# Antibody substitutions against an Actinomycetes virulence factor domain

A tyrosine on one of the target's helices offers an antibody both an aromatic face and a hydrogen-bonding group, in a site that also includes methionines, acidic residues and exposed strands. The target is a virulence factor domain-containing protein from Actinomycetes.

Target sequence: MTEYQVTYWRDLPSMVVARDGEQATKASLPPRFMEAIDEAAMRLGADASEDYLAGWRRGDWIPSDEDPERLTERVVAELEATWGEDAVTAYLDGLGAPGDT

Starting antibody Fv: VH: EVQLVQSGAEVKKPGASVKVSCKASGYTFYTPLAHWVRQAPGQGLEWIGGIFIRIGIAKYRQKFQGRVTMTADTSTSTVYMELSSLRSEDTAVYYCARLTYDRSGSVTGYFPAVWGQGTLVTVSS VL: DVQVTQSPSSLSASVGDRVTITCRSSQSLEEVISLGGLSWYLHKPGKAPQLLIYEASNRLSGVPDRFSGSGSGTDFTLTISSLQPEDFATYYCMQEMIFELTFGQGTKVEIK

Predicted complex (target, then binder):
Amino acid sequence: MTEYQVTYWRDLPSMVVARDGEQATKASLPPRFMEAIDEAAMRLGADASEDYLAGWRRGDWIPSDEDPERLTERVVAELEATWGEDAVTAYLDGLGAPGDT
Amino acid sequence: EVQLVQSGAEVKKPGASVKVSCKASGYTFYTPLAHWVRQAPGQGLEWIGGIFIRIGIAKYRQKFQGRVTMTADTSTSTVYMELSSLRSEDTAVYYCARLTYDRSGSVTGYFPAVWGQGTLVTVSS
Amino acid sequence: DVQVTQSPSSLSASVGDRVTITCRSSQSLEEVISLGGLSWYLHKPGKAPQLLIYEASNRLSGVPDRFSGSGSGTDFTLTISSLQPEDFATYYCMQEMIFELTFGQGTKVEIK
């Protein structure tokens, strides 16, 4: 059985790992995701080392019947579609708004 | 072609400080992190720390905490490492290293991929 | 505090030999947040380190296919299937964990 896990900084995805037993395939999202994470960290005042590093988290392992390479390609494509430029901009613009916690 | 060019060799006395620079060229995409690594004579590679270039914060190996400061100047694409209270054990070649990645399937991720040529720092009385 | 141990510390080999270097981490990559994973570097005196393998098993573009990496968790292996004259160097594994880099102590591959 194959499964995948996404690594995030808070809500923003950074990379996908897919594994099939002991073999694993990793795929990083496009550079704009690293840029968005840095921008979000700056806007939230996560400029202290502890606050920035504390934002990194791993999601749950999610099962799939795809092979690891195809699985990583699909999940990356889905995350890119979910987090298009407009969605990233809206996310960044909403940081620090009332009720943003 | 991405290149990292470091400042020249330095000779220092014990107790002094040294500041090594590392200028990047050829980067057409964002790279968030630069690392500094050294090799003393007869020793292996030793990580000193890294700096998040745009954010301006650094993480240091505990051994160097309090003696090292890393800074970045995004306008010149240059990162710096300053090591103070130098001892003979700090004699080493100091390397900077940065990430590289693109959408074409080249190297991507949070590991050193592009390295500078190295800067010899000699600490002698 | 992650410890990364390579074996052997040195070896002597002839051109054409198969060489295997192992790397063991004190913490499993599946049990930590690691963005860079486990990488392998080649280092010659007077030259900068050169990335060979990233994320345990991916060969950097331009690295000859005689180099391969494998492993997961705590145990990793670099294999050189047929050693060439330019492959005599010191090899390092490196584990990344939340932007902290830990190098193994190195394996010197010498001509027999």

All structures and outcomes here come from computation, not from binding measurements. Numbering is sequential along each chain. Antibody residues are marked heavy or light, and the others belong to the target. Each variant is compared with the parent, the best design so far.

## CDR-H2 and the helical face

The first variant combines heavy F52Y and I57Y, where the phenylalanine rests on target Y52 and the isoleucine touches D47, S49 and Y52. Predicted affinity is far lower. No reliable pose emerges, so crowding by the larger side chains is only a guess, and neither substitution can be blamed alone.

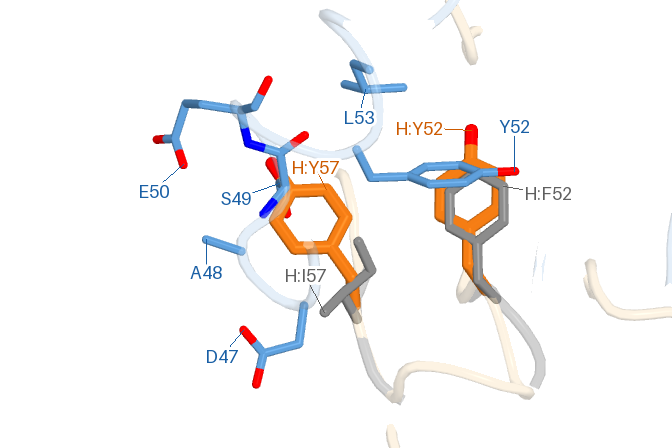
Heavy F52Y and I57Y on the parent's pose near target D47, S49 and Y52, with old side chains gray, new ones orange and target residues blue. Here and below, any dashes link polar atoms that lie close in one sampled model; only those that persist from model to model count as bonds in the text.

Heavy F52W enlarges the same ring on target Y52, while light L29Q replaces a leucine with no steady contact. The modelled interaction is essentially unchanged, and the parent stays. The tryptophan hydrogen-bonds to Y52 and reaches L53, and the glutamine makes a backbone hydrogen bond with R58. Contacts lost elsewhere with D47 and Y52 may offset these gains.

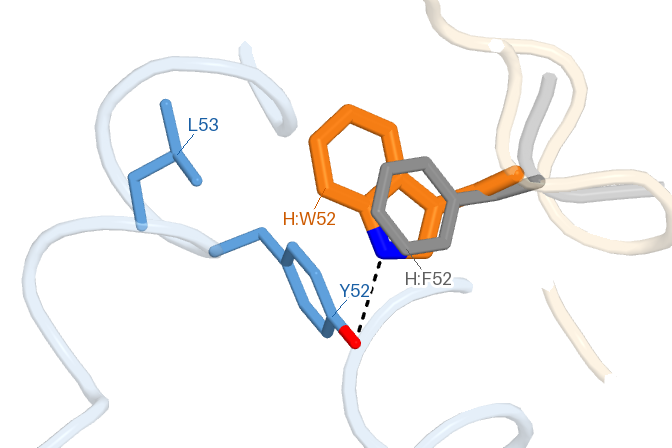
Heavy F52W beside target Y52 and L53.

Heavy R54F replaces an arginine that forms a salt bridge with E39 and lies against M42. The modelled interaction gets weaker. The phenylalanine only grazes D38 and M42, probably a poor exchange for a positive charge beside an acidic helix.

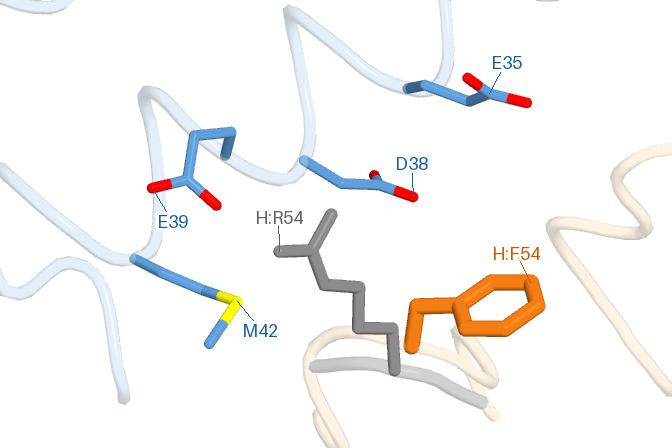
Heavy R54F with target E35, D38, E39 and M42.

## Light-chain loops and their heavy-chain neighbours

In CDR-L1, light G37K changes a glycine in marginal contact with K26. Predicted affinity drops sharply, and the antibody cannot be placed with confidence. The lysine might repel K26, or the loop may need glycine's backbone freedom.

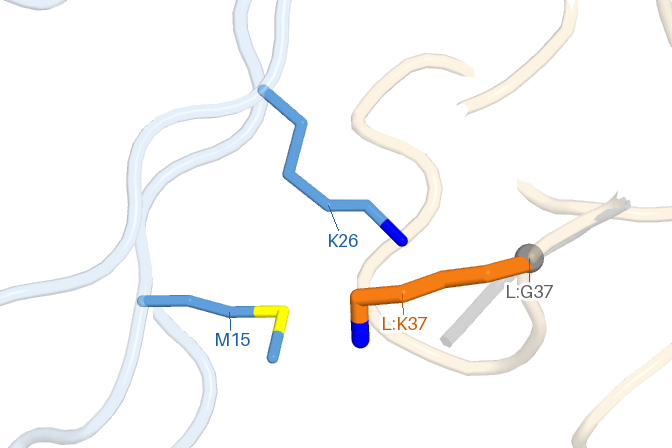
Light G37K on the parent's pose, near target M15 and K26.

Heavy I55K alters a CDR-H2 isoleucine nestled among D38, A41, M42 and Y52. The result is a much weaker modelled interaction, with no dependable pose. Despite the acid nearby, this spot is largely nonpolar, and burying a charge there is likely costly.

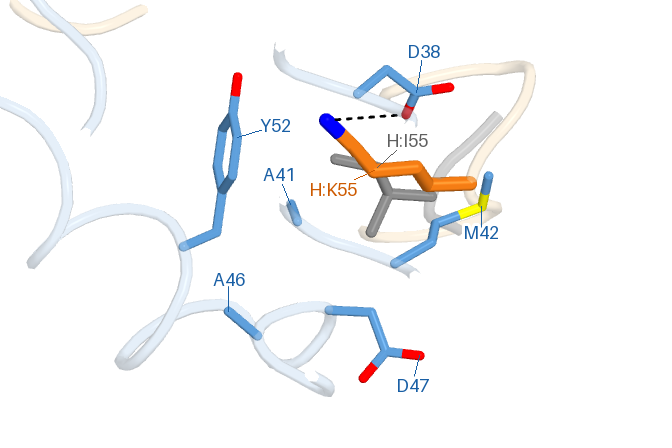
Heavy I55K among target D38, A41, M42 and Y52.

Heavy S106R in CDR-H3 comes with light F99L in CDR-L3. The serine has no steady partner, whereas the phenylalanine touches Y52, L53 and W56. Predicted affinity is higher, and this variant becomes the parent. The arginine forms a salt bridge with E69, while the leucine merely brushes S49. Elsewhere, heavy F29 reaches P31, heavy I57 reaches A46, and heavy Y101 hydrogen-bonds to the S28 backbone. These gains may outweigh the lost aromatic packing, but the two substitutions cannot be credited separately.

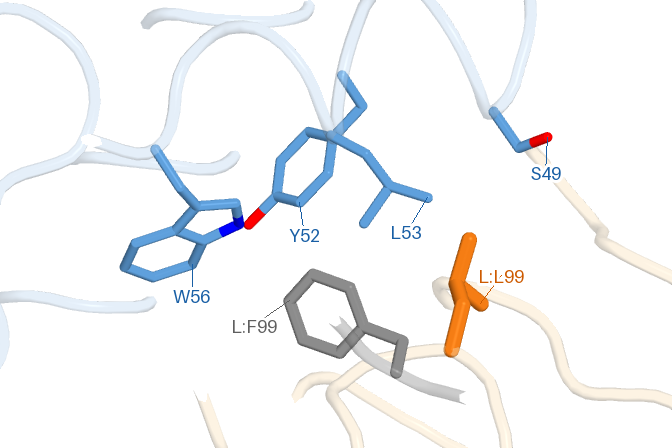
Light F99L with target S49, Y52, L53 and W56.

Light V32Q replaces a CDR-L1 valine that makes a backbone hydrogen bond with R58. The modelled interaction gets far weaker. The glutamine scarcely meets R58, and the salt bridge from heavy R106 to E69 also disappears. The branched valine may hold a loop shape that helps seat both chains.

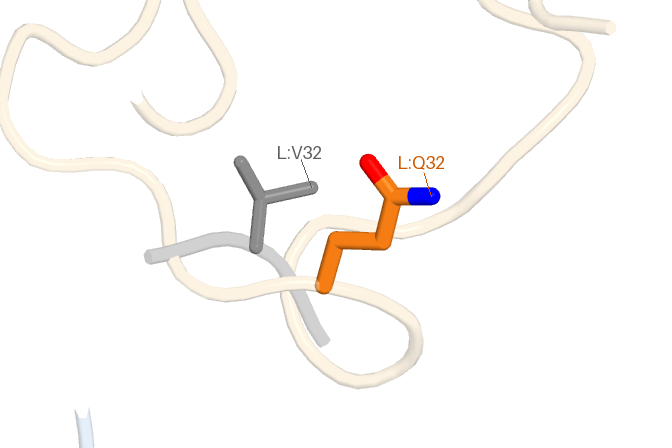
Light V32Q, with the parent laid onto the variant's pose and no target residue near enough to draw.

## The 46–49 segment and CDR-H3

Heavy I57V trims one carbon from the CDR-H2 side chain lying along A46, D47, A48 and S49. Predicted affinity falls a long way. The valine loses A46, and heavy Y101 lets go of S28 and L29. Isoleucine's reach seems to matter, though the local change hardly explains so large an effect.

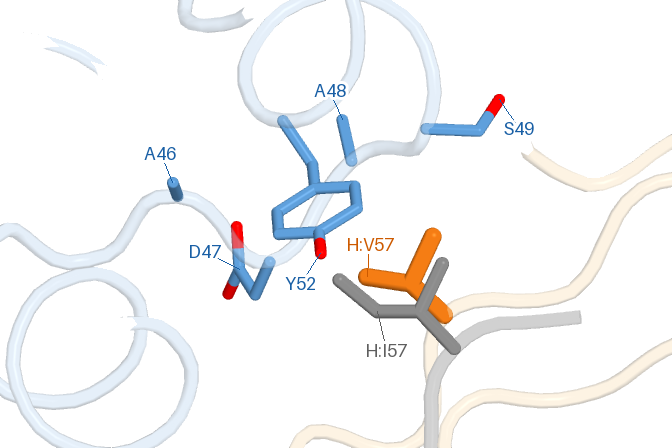
Heavy I57V along target A46, D47, A48 and S49.

Heavy T108E changes a threonine whose backbone hydrogen-bonds to the backbone of S28. This greatly weakens the modelled interaction. The glutamate finds no lasting partner, the pose shifts, and heavy V107 bonds to S28 instead. Threonine favors extended backbones, so it may support the original pairing.

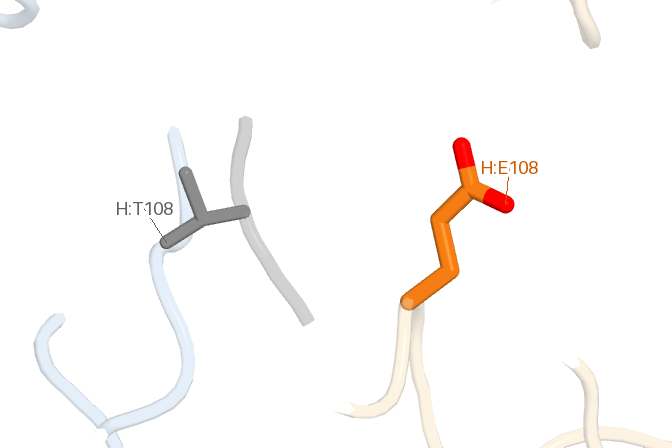
Heavy T108E, with the parent laid onto the variant's pose and no target residue within drawing range.

Heavy Y110W enlarges a ring that sits against S28 and M34. Predicted affinity is much lower. The tryptophan keeps M34 but not S28, and other heavy-chain packing with P31, D38 and M42 is lost. The bulkier ring probably nudges neighbouring loops out of place.

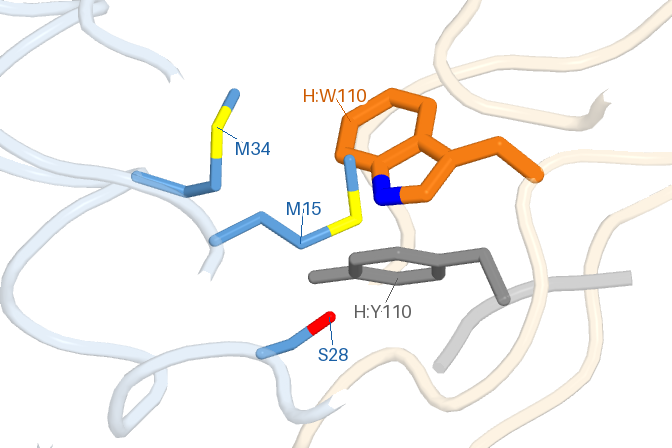
Heavy Y110W near target M15, S28 and M34, with the parent laid onto the variant's pose.

## Around K26 and across the site

Light S34Y and G36W put two aromatics into CDR-L1, where the serine makes a backbone hydrogen bond with K26 and the glycine skims it. The modelled interaction is far weaker, and no trustworthy pose results. The loop may lack room for such rings, though either substitution could be responsible.

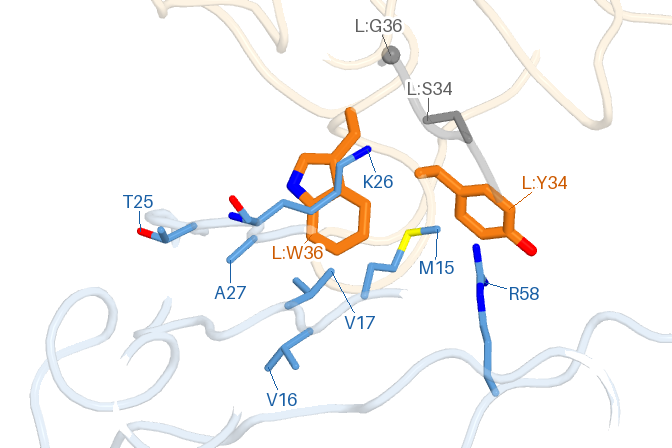
Light S34Y and G36W on the parent's pose, near target M15, T25, K26 and R58.

In CDR-L2, light E55W replaces a glutamate that lies against K26 and forms a salt bridge with it. Predicted affinity goes down. The tryptophan spreads over M15, K26, A27 and S28, but that apparently does not repay the loss of the charge pair and of heavy Y101's contacts with S28 and L29.

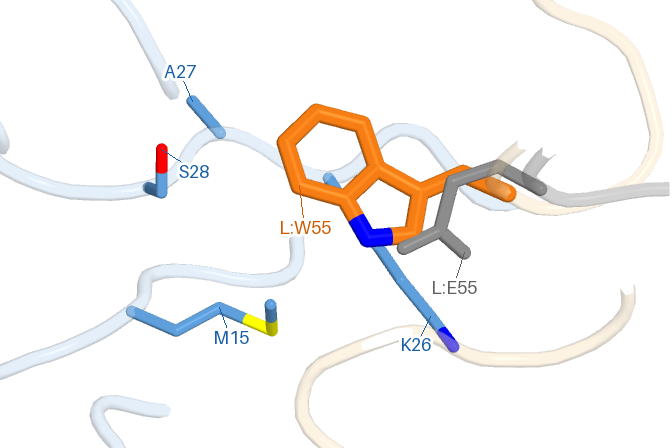
Light E55W with target M15, K26, A27 and S28.

Heavy I57N changes the isoleucine spanning A46 to S49, and light E31D shortens a glutamate that just reaches R58. Together they give far lower predicted affinity. The asparagine retains only S49, while the aspartate still grazes R58. Lost packing at heavy 57 is the likelier cause, given the valine result, but this pair does not isolate it.

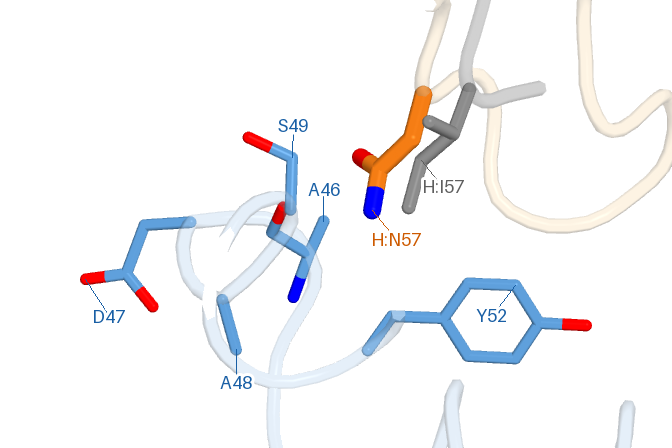
Heavy I57N beside target A46, D47, A48 and S49.

Light L35Q replaces a leucine that touches M34 and makes a backbone hydrogen bond with K26. The modelled interaction weakens greatly. The glutamine gives up both, hydrogen-bonding to S14 and leaning on W56 instead. A nonpolar side chain probably anchors this loop better beside the methionine.

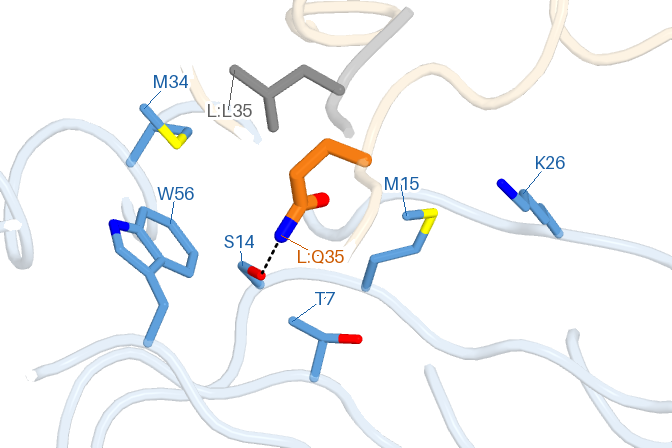
Light L35Q among target S14, K26, M34 and W56.

## Facing target Y52

Heavy F52I swaps the ring resting on target Y52 for a branched aliphatic side chain. The modelled interaction gets stronger, and the substitution is carried forward. The isoleucine keeps the Y52 contact, while light I33 gains R57 and light L99 gains L53, although heavy Y101 loses its bond to S28. A smaller nonpolar residue may let the light chain settle closer.

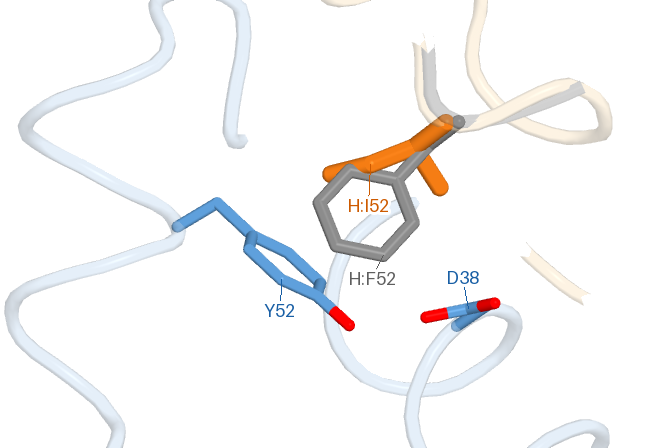
Heavy F52I with target D38 and Y52.

Heavy I52R places a charge at that same contact with Y52. Predicted affinity is far lower. The arginine forms a salt bridge with D38 and a hydrogen bond with Y52, but heavy Y30 loses its packing against D38, and heavy I57 loses A46 and A48. The new polar bonds probably cannot pay for desolvating the arginine and disturbing its neighbours.

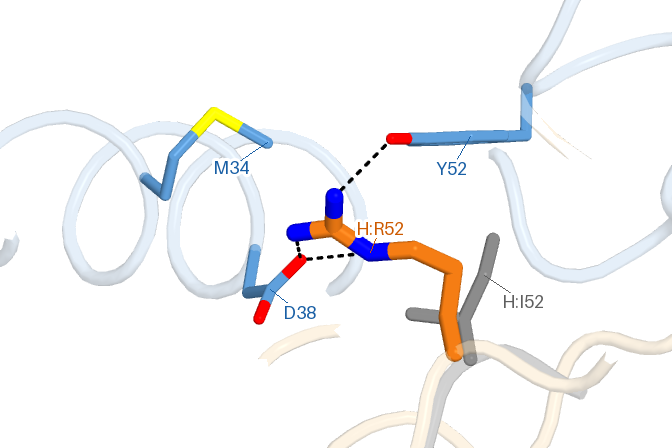
Heavy I52R near target M34, D38 and Y52.

## The whole interface

The best design carries heavy F52I, heavy S106R and light F99L. Its predicted affinity is far higher than the starting design's, and its interface is modelled with confidence.

Final sequence: VH: EVQLVQSGAEVKKPGASVKVSCKASGYTFYTPLAHWVRQAPGQGLEWIGGIIIRIGIAKYRQKFQGRVTMTADTSTSTVYMELSSLRSEDTAVYYCARLTYDRSGRVTGYFPAVWGQGTLVTVSS VL: DVQVTQSPSSLSASVGDRVTITCRSSQSLEEVISLGGLSWYLHKPGKAPQLLIYEASNRLSGVPDRFSGSGSGTDFTLTISSLQPEDFATYYCMQEMILELTFGQGTKVEIK

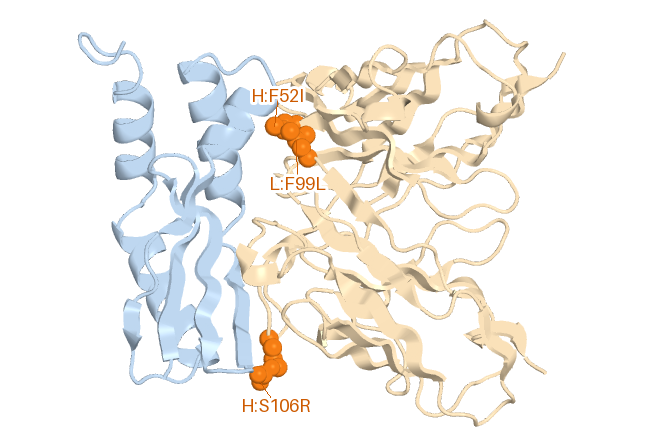
The final complex, with the target pale blue, the antibody pale orange and side chains that differ from the start as orange spheres.

On the helical face, the predictions favor isoleucines at heavy 52, 55 and 57, covering Y52, M42 and the A46–S49 segment. Against M34 they prefer tyrosine at heavy 110 and leucine at light 35. They also favor matched charges, with heavy R54 facing E39 and light E55 facing K26. Heavy R106 facing E69 fits this pattern, though it is tested only alongside light F99L.

Along the strands, the predictions favor keeping the residues involved in backbone hydrogen bonds: heavy T108 with S28, light V32 with R58, and light S34 and L35 with K26, together with the adjacent glycines. They disfavor positive charges at heavy 52 and 55, shorter side chains at heavy 57, extra bulk near K26 and S28, and trading a salt bridge for an aromatic ring.